# Fitting an antibody to a mixed aromatic and polar site on a DUF5678 protein

The site on this DUF5678 domain-containing protein posed a problem of mixed chemistry. Its helices displayed aromatic and aliphatic side chains beside charged ones, while its strands offered a tryptophan and polar threonines. An antibody Fv had to cover the hydrophobic surfaces without stripping water from polar groups for which it supplied no partner.

Target sequence: MGVMEPKEFWEDAKWGREHYAELQERYKDQWVAIVDKRVVSYGKNLKKVEEEAKKLTKKEHIYTTFVESGAAIY

Starting Fv: VH: QVQLVQSGAEVKKPGASVKVSCKAFGYTFTNYLMHWVRQAPGQGLEWVGWIYPLSGNTNYAQKFQGRVTMTRDTSISTAYMELSRLRSDDTAVYYCARSLTIQFYFDIWGQGTMVTVSS VL: DIQMTQSPSSVSASVGDRVTIACRASESIGSFLNWYQQRPGKAPQLLIYAANKLQSGVPSRFSGSGSGTDFTLTINSLQPEDFATYYCQQYQSDQLTFGGGTKLEIK

Structure prediction before any mutation:
């Protein structure tokens, strides 16, 4: 049911990875939904984040990931 | 507390299939990717592929495409790797390891499952 | 696929020494490189992620540096428990690959 195309999954993950410092600054300890190289929804509840992203983008399959609050201070 | 526990050692003949399981404890199984990495005796590490338990999405190393199938059962937080048409050079320890869906580093590893393929 | 070449393949050093291990990628991988330690008979353990970020619980004598194609793992003040094999791994490509390993032997 909720299976994304492998290439789309990879590309969304890659974008998130390339922008991870910005994601950690703004969305630490939260889920984010990434569509078309931007964060379209976020929050602590995965299902709500996914539902909001589907509503806003009209996409059936949404890439989501958890933004850990890793050690940003060296 | 966070750990991955794998099924026991297997001995197989060439041409058979093997299915290794990896049960997750202490974290939300569907929030992370599950990778499989193998290591032949005395050799280095070789990535086999990953599954995303939430969606069932998979990505396999090119070398294993067509011979490996990764599945999961989210009701028991368990990932599976099945390797078919086994040959002697598939003899290895098979590890499961988790990563984030965005950062592909393996922070938790299973204990490994020895699979021996011999005639 | 991106080839990861580690050097040296093995190194012998004394407790207290500073040891460096190199990893070279066949093409640029940015900073998407991890380092693992594997003690004999054990599963690998993450040391460094994203080239230079220390995993929680890893002693500060471990550090990583580099970007692009050339990376280094450094162990300052080698301890007896650092006897292990060290692997680098890239995740720039959706075809993840490991280096061949560097075995560290302590005199």
């Amino acid at each position: 049911m909720g299976v994304m195309e492998p290439k789309e999954f990879w590309e969304d993950a890659k974008w998130g990875r390339e922008h991870y410092a910005e994601l950690q600054e703004r969305y630490k300890d939260q889920w984010v939904a990434i569509v078309d190289k931007r964060v379209v929804s976020y929050g602590k509840n995965l299902k709500k984040v996914e539902e909001e992203a589907k509503k806003l983008t009209k996409k059936e399959h949404i890439y989501t990931t958890f933004v850990e609050s890793g050690a940003a201070i060296y | 507390q966070v750990q991955l526990v794998q099924s026991g050692a297997e001995v197989k003949k060439p041409g058979a299939s093997v299915k290794v399981s990896c049960k997750a404890f202490g974290y939300t199984f569907t929030n992370y990717l599950m990778h499989w990495v193998r290591q032949a005796p005395g050799q280095g590490l070789e990535w086999v592929g990953w599954i995303y338990p939430l969606s069932g999405n998979t990505n396999y190393a090119q070398k294993f495409q067509g011979r490996v199938t990764m599945t999961r059962d989210t009701s028991i937080s368990t990932a599976y790797m099945e390797l078919s048409r086994l040959r002697s050079d598939d003899t290895a320890v098979y590890y499961c390891a988790r990563s984030l869906t965005i950062q592909f580093y393996f922070d938790i590893w299973g204990q490994g499952t020895m699979v021996t393929v011999s005639s | 696929d991106i080839q990861m070449t580690q050097s040296p393949s093995s190194v012998s050093a004394s407790v207290g020494d500073r040891v460096t291990i190199a990893c070279r990628a066949s093409e640029s991988i940015g900073s998407f490189l991890n380092w693992y330690q594997q003690r004999p008979g054990k599963a690998p353990q993450l040391l460094i992620y994203a080239a230079n970020k220390l995993q929680s619980g890893v002693p500060s004598r471990f550090s990583g540096s580099g970007s692009g194609t050339d990376f280094t793992l450094t162990i300052n003040s080698l301890q007896p428990e650092d006897f292990a094999t060290y692997y680098c791994q890239q995740y720039q490509s959706d075809q993840l690959t490991f280096g061949g390993g560097t075995k560290l032997e302590i005199k």

All structures and effects described here came from computation, and none was measured experimentally. Residues are numbered sequentially along each chain, not by an antibody scheme. Each variant was made from the best design so far, the incumbent, and compared with it.

## 1. Heavy N31D/L54I

In the starting design, heavy N31 in CDR-H1 lay against target W31, and heavy L54 in CDR-H2 against target L46. The modelled interface deteriorated when both were substituted. The variant could not be placed reliably, so no contacts explained the loss, although a carboxylate near this hydrophobic patch may have been costly.

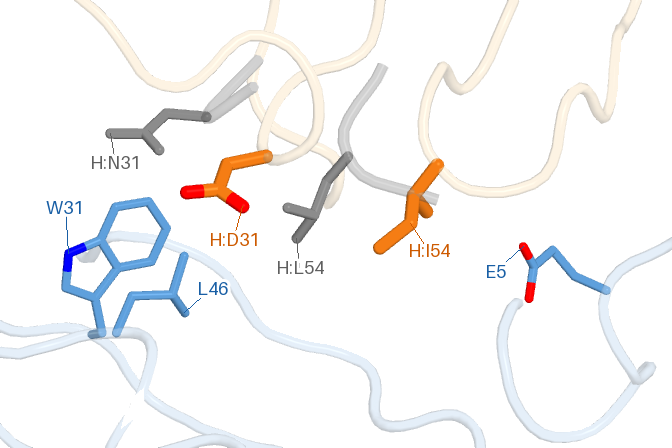
Heavy N31D/L54I near target W31 and L46, with old side chains in gray, new ones in orange and target residues in blue. Each close-up shows one of several predicted models, with close polar atoms joined by dashes; only those that persist from model to model count as bonds in the text.

## 2. Light F32M/Y91W

Light F32 in CDR-L1 and light Y91 in CDR-L3 both rested against target R17. The predicted effect of the substitutions was negative, and the binding geometry became uncertain. Aromatic rings suit the flat guanidinium of arginine, and removing one ring while enlarging the other may have spoiled the fit.

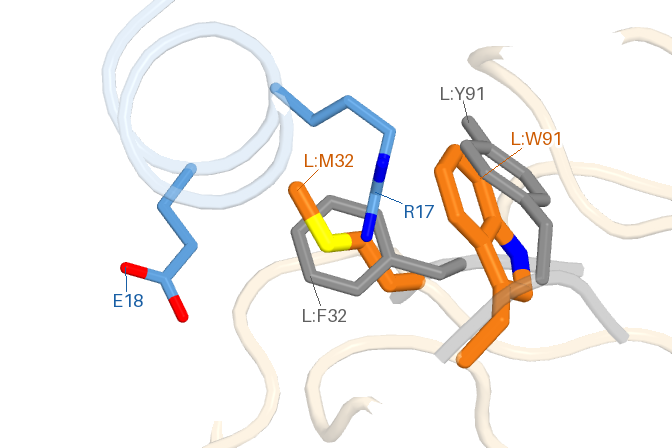
Light F32M/Y91W beside target R17 and E18.

## 3. Heavy F104W and light F32H

Heavy F104 in CDR-H3 touched target W10, while light F32 met target R17. Exchanging both phenylalanines caused the modelled interface to deteriorate. No dependable structure emerged, leaving the bulk of tryptophan and the polarity of histidine as possible causes that could not be separated.

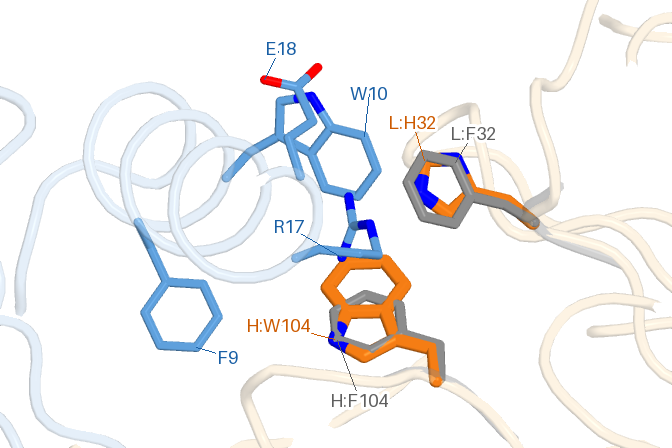
Heavy F104W and light F32H, overlaid on the earlier pose, with target F9, W10, R17 and E18.

## 4. Heavy N31Y/L54Y

Tyrosines replaced heavy N31 and L54, the neighbours of target W31 and L46 respectively. The modelled interface improved greatly, and this variant became the incumbent.

Heavy Y31 reached both target W31 and L46, while heavy Y54 lay against target L46 and E50 and hydrogen-bonded to the latter. Tyrosine plausibly suited this boundary because its ring could cover nonpolar surface while its hydroxyl met a carboxylate. This comparison alone could not divide the credit.

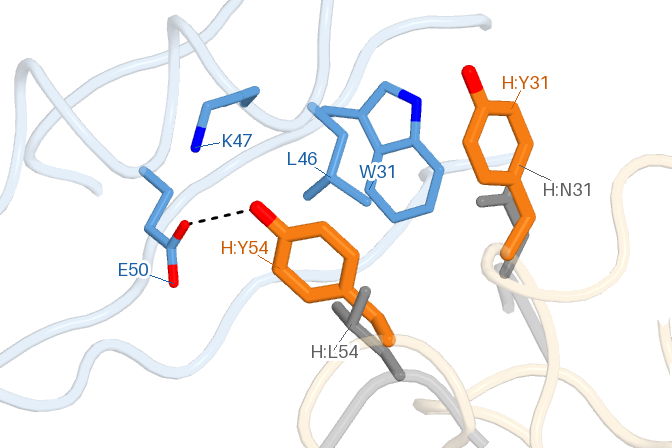
Heavy N31Y/L54Y with target W31, L46, K47 and E50.

## 5. Heavy Y54L/I102P

Heavy Y54 engaged target L46 and E50. Heavy I102 in CDR-H3 nestled among target G16, R17, Y20 and T65, its backbone hydrogen-bonded to R17. The predicted effect was strongly negative, with no trustworthy placement. Leucine lacked the hydroxyl for target E50, and proline may also have distorted the loop backbone.

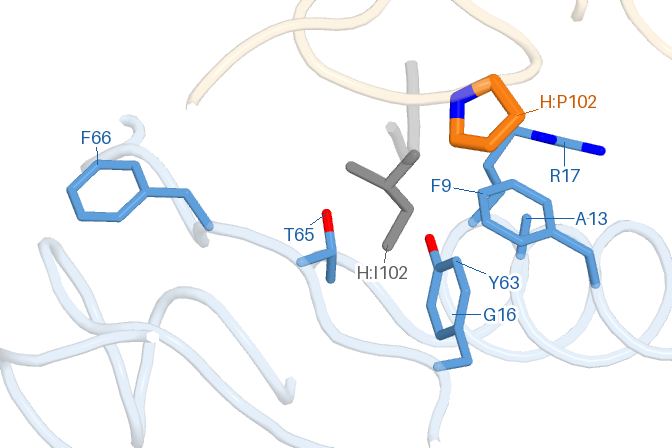
Heavy I102P, overlaid on the earlier pose, near target G16, R17, Y63 and T65.

## 6. Heavy I102L and light Y49W

Heavy I102, beside the target helix bearing R17, was exchanged for its isomer, while light Y49, a framework residue without a persistent target contact, became tryptophan. The modelled interface deteriorated. Heavy L102 kept the earlier contacts and added target A13, and light W49 remained unengaged, so the contacts did not account for the decline.

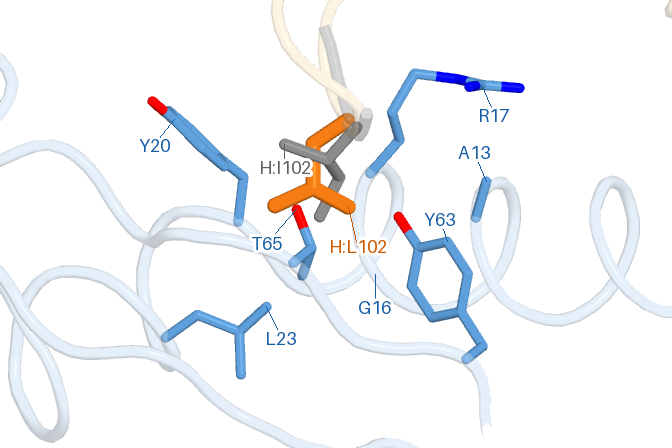
Heavy I102L among target A13, G16, R17, Y20 and T65.

## 7. Heavy N57L

Heavy N57 in CDR-H2 touched target V3 and hydrogen-bonded to the backbone of target M4. Leucine had an essentially neutral predicted effect, and the incumbent stayed. Heavy L57 instead met target P6 and F9; elsewhere, heavy T101 reached target F9 and light L96 reached target W10. Added nonpolar contact apparently offset the lost hydrogen bond.

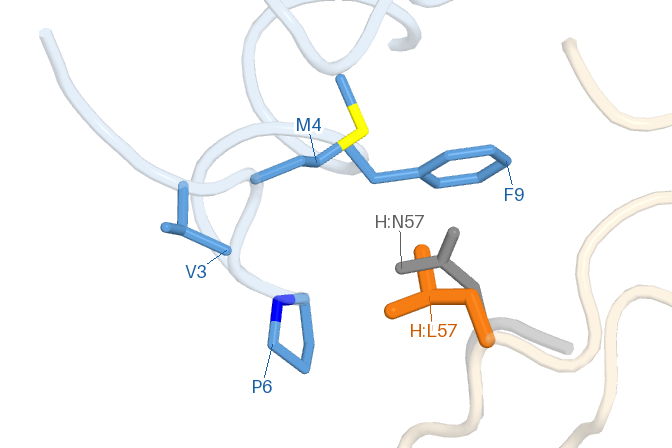
Heavy N57L near target V3, M4, P6 and F9.

## 8. Heavy T101V and light S93Y

Heavy T101 in CDR-H3 hydrogen-bonded to target T65 and, through its backbone, to target Y63. Light S93 in CDR-L3 only grazed target W10. The modelled interface deteriorated sharply, leaving no reliable geometry. Valine resembles threonine in shape but lacks its hydroxyl, which may have mattered, though crowding by the new tyrosine was also possible.

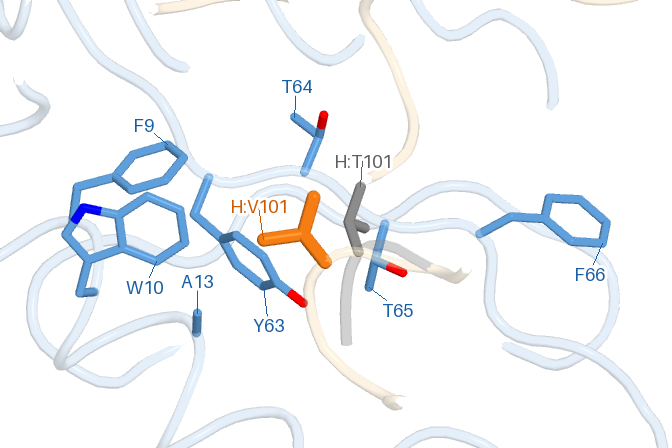
Heavy T101V with target F9, Y63, T64 and T65.

## 9. Heavy Y54K and light K53W

Heavy Y54 spanned target L46 and E50, whereas light K53 in CDR-L2 had no lasting partner. Together, the substitutions had a strongly negative predicted effect.

Heavy K54 formed a salt bridge with target E50, and light W53 met target Q24, G70, A71 and A72. However, the antibody shifted: heavy W50 exchanged target F9 for W10, and heavy N57 lost target V3 and M4. The new contacts seemingly could not repay this displacement and the loss of the tyrosine ring.

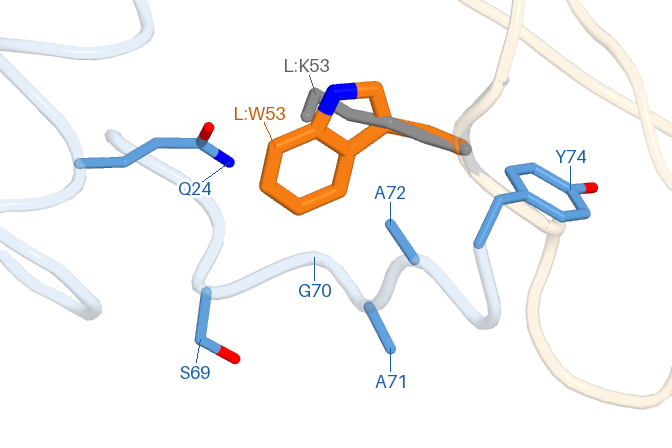
Light K53W near target Q24, G70, A71 and A72, with the old binder overlaid on the new pose.

## 10. Heavy N57Y/F104Y

In the incumbent, heavy N57 contacted target V3 and M4, and heavy F104 merely brushed target R17. With tyrosine at both positions, the modelled interface deteriorated.

Heavy Y57 spread across target V3, E5, P6 and F9 and hydrogen-bonded to target H61, while heavy Y104 stayed marginal. Heavy T58 gained backbone hydrogen bonds to target V3 and E5, but heavy W50 and Y52 both lost target F9. That aromatic packing may have been worth more than the additions.

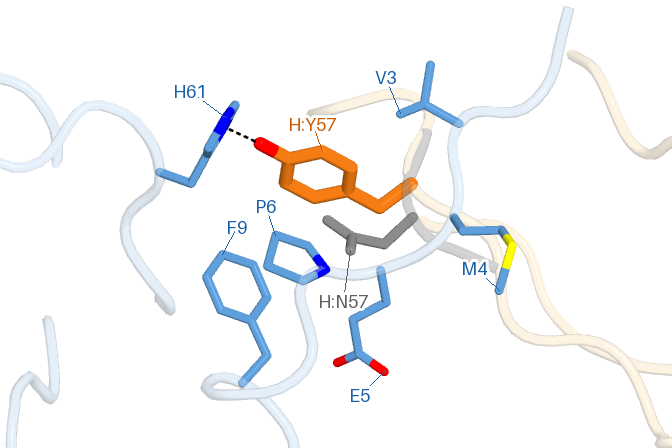
Heavy N57Y with target V3, E5, P6, F9 and H61.

## 11. Heavy N57L/T101N

This variant altered heavy N57, bonded to the backbone of target M4, and heavy T101, bonded to target Y63 and T65. The predicted effect was positive, and both substitutions were carried forward.

Heavy L57 covered target V3, P6 and F9, and heavy L33 also reached F9. Heavy N101 fitted against target F9, Y63 and T65, kept the backbone bond to Y63 and gained a hydrogen bond to the backbone of target T64. Because heavy N57L alone had been neutral, the gain probably came from the asparagine amide reaching the strand, perhaps with help from the leucine.

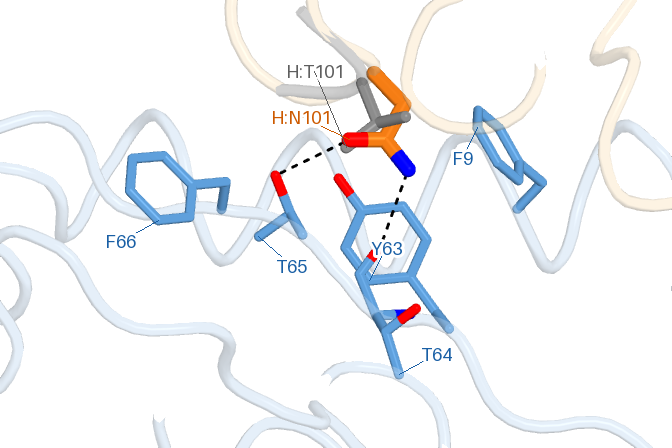
Heavy T101N beside target F9, Y63, T64 and T65.

## 12. Heavy I102W/Y105N

Within CDR-H3, heavy I102 sat against target G16, R17, Y20 and T65, and heavy Y105 hydrogen-bonded to target E68. A severe deterioration of the modelled interface followed their replacement, and the complex could not be predicted with confidence. The indole may have been too large for the space beside the helix, although removing the tyrosine could have contributed.

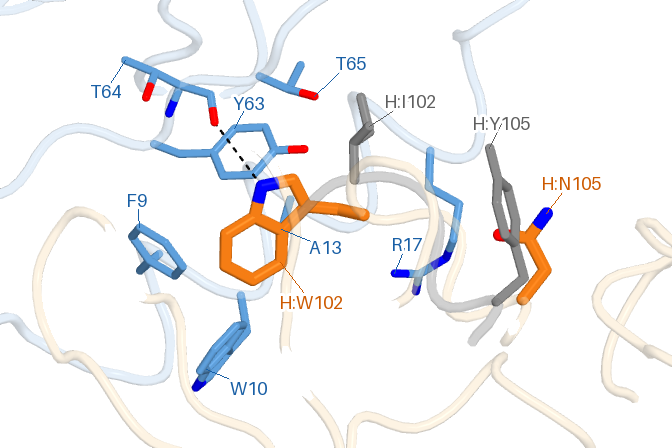
Heavy I102W/Y105N near target W10, A13, R17 and T65.

## 13. Heavy Y31N

Heavy Y31, which touched target W31 and L46, was returned to asparagine. The modelled interface was about as good as before, and the incumbent kept its tyrosine. Heavy N31 retained only target W31, and heavy Q103 lost target Y20. These losses appeared tolerable, suggesting that heavy Y54 had supplied most of the gain in variant 4.

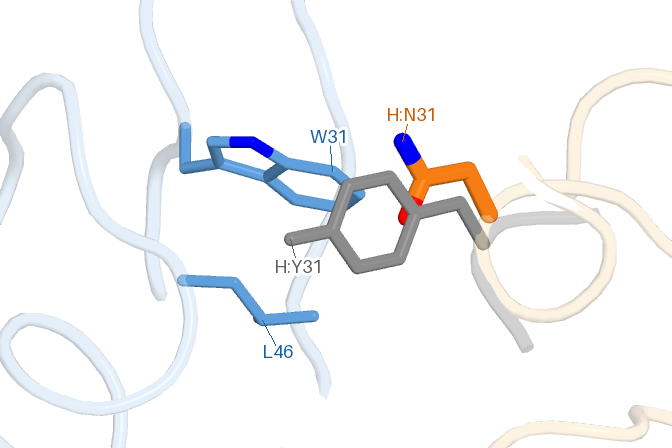
Heavy Y31N with target W31 and L46.

## 14. Heavy Y52P/Y54T

In CDR-H2, heavy Y52 leaned on target F9, and heavy Y54 on target L46 and E50. The predicted effect was negative by a wide margin. Without a credible pose the cause remained uncertain, but both rings were gone, and proline may have reshaped the loop.

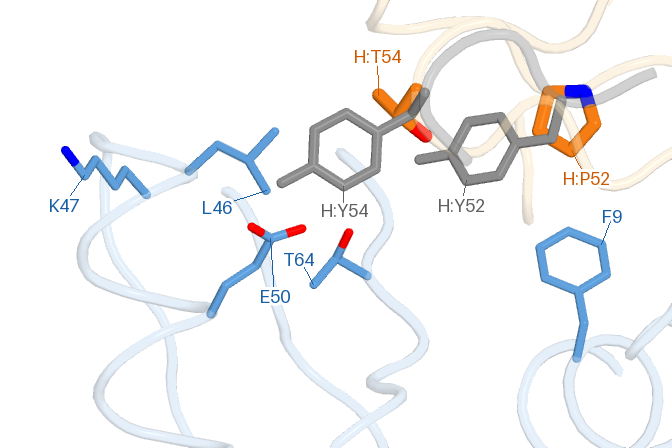
Heavy Y52P/Y54T near target F9, L46 and E50.

## 15. Heavy Y31A

Heavy Y31, still against target W31 and L46, was trimmed to alanine. The modelled interface deteriorated, although heavy A31 still touched target W31. Since asparagine had given up target L46 without penalty, the likelier explanation was that a methyl group covered too little of the tryptophan or lacked a useful polar group.

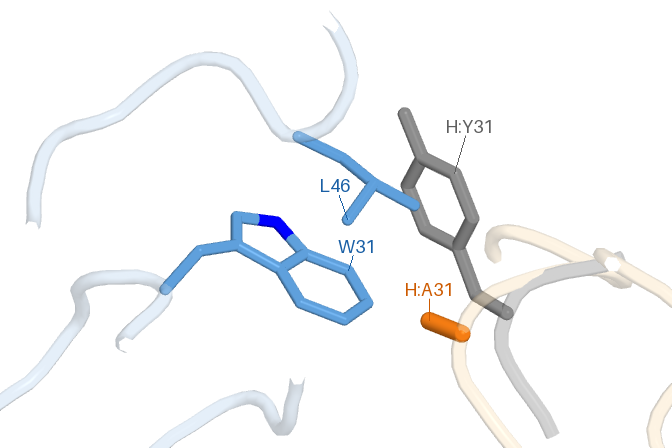
Heavy Y31A beside target W31 and L46.

## 16. Heavy L100T

Heavy L100 in CDR-H3 made only glancing contact with target E68. Threonine improved the modelled interface and was retained in the new incumbent.

Heavy T100 was just as peripheral, but heavy N101 gained a further hydrogen bond to target Y63. Meanwhile, heavy L33, Q103 and Y105 lost their respective contacts with target F9, Y20 and E68. The benefit may therefore have been indirect, with a smaller, more polar residue letting its neighbour settle against the target.

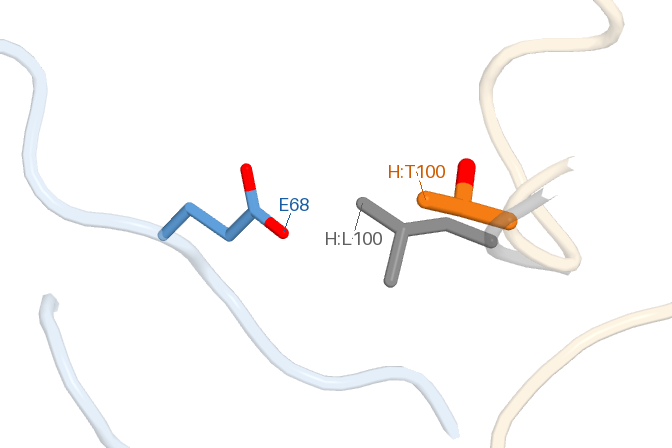
Heavy L100T near target E68.

## 17. Heavy Y52F/N101Q

Heavy Y52 contacted target F9, while heavy N101 hydrogen-bonded to target Y63, T64 and T65. These conservative substitutions had a negative predicted effect.

Heavy Q101 preserved the packing and the backbone bond to target Y63 but lost the side-chain hydrogen bonds. Heavy F52 scarcely reached target F9, and light D94 lost a salt bridge to target K7. The extra methylene of glutamine probably misplaced the amide, though neither substitution was tested alone.

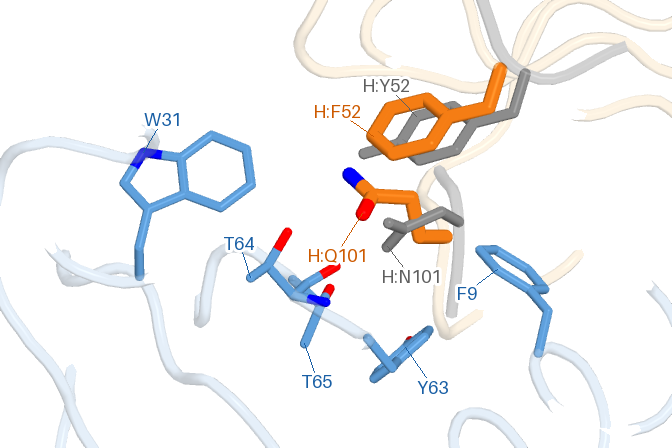
Heavy Y52F/N101Q with target F9, Y63, T64 and T65.

## 18. Light F32Y

Light F32, lying against target R17, received a hydroxyl. The predicted effect was neutral, and the substitution was not adopted. Light Y32 made the same contact, consistent with the ring doing the work and the hydroxyl adding little.

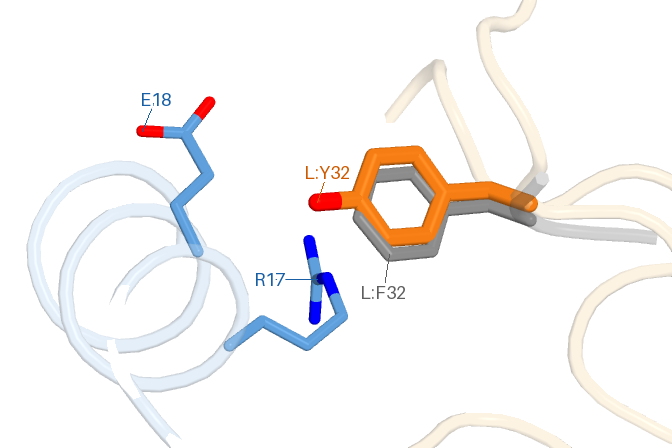
Light F32Y beside target R17 and E18.

## The resulting design and the preferences of the site

The best design overall was variant 16, which carried heavy N31Y/L54Y/N57L/L100T/T101N and an unchanged light chain. Its interface was modelled with confidence and was greatly improved over that of the starting Fv.

Final Fv: VH: QVQLVQSGAEVKKPGASVKVSCKAFGYTFTYYLMHWVRQAPGQGLEWVGWIYPYSGLTNYAQKFQGRVTMTRDTSISTAYMELSRLRSDDTAVYYCARSTNIQFYFDIWGQGTMVTVSS VL: DIQMTQSPSSVSASVGDRVTIACRASESIGSFLNWYQQRPGKAPQLLIYAANKLQSGVPSRFSGSGSGTDFTLTINSLQPEDFATYYCQQYQSDQLTFGGGTKLEIK

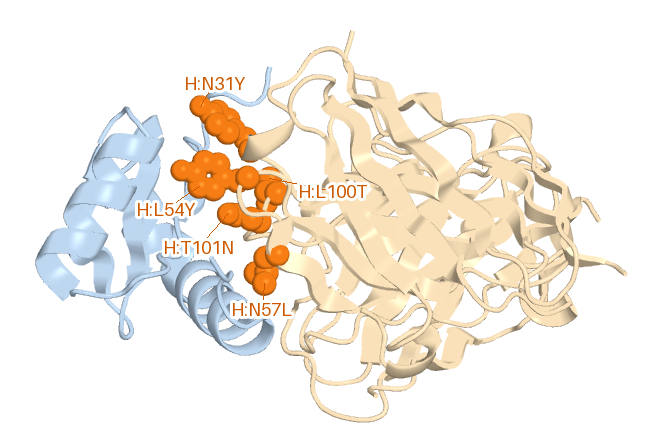
The whole final complex, with the target in pale blue, the binder in pale orange and side chains that differ from the start as orange spheres.

The predictions favored side chains that combined packing with well-placed hydrogen bonds. The clearest cases were tyrosine at heavy 54, spanning target L46 and E50, and asparagine at heavy 101, bonding along target Y63 to T65, with threonine preferred to leucine beside it at heavy 100. Heavy 31 accepted tyrosine or asparagine better than alanine, and heavy 57 accepted leucine or asparagine.

The remaining interface rested on inherited contacts: heavy W50 and Y52 against target F9, heavy F104 against target W10, light D94 paired with target K7, and heavy I102 with light F32 and Y91 around target R17. The predictions favored preserving this largely aromatic and aliphatic set, with either phenylalanine or tyrosine at light 32.

Variants fared poorly when they put proline in contact loops, enlarged heavy 102, stripped the ring from heavy 54, placed valine or glutamine at heavy 101, or drew the CDR-H2 aromatics away from target F9. These cautions all came from paired substitutions, so individual blame remained uncertain. Overall, the predictions favored adding polar contacts where the existing aromatic packing could be kept.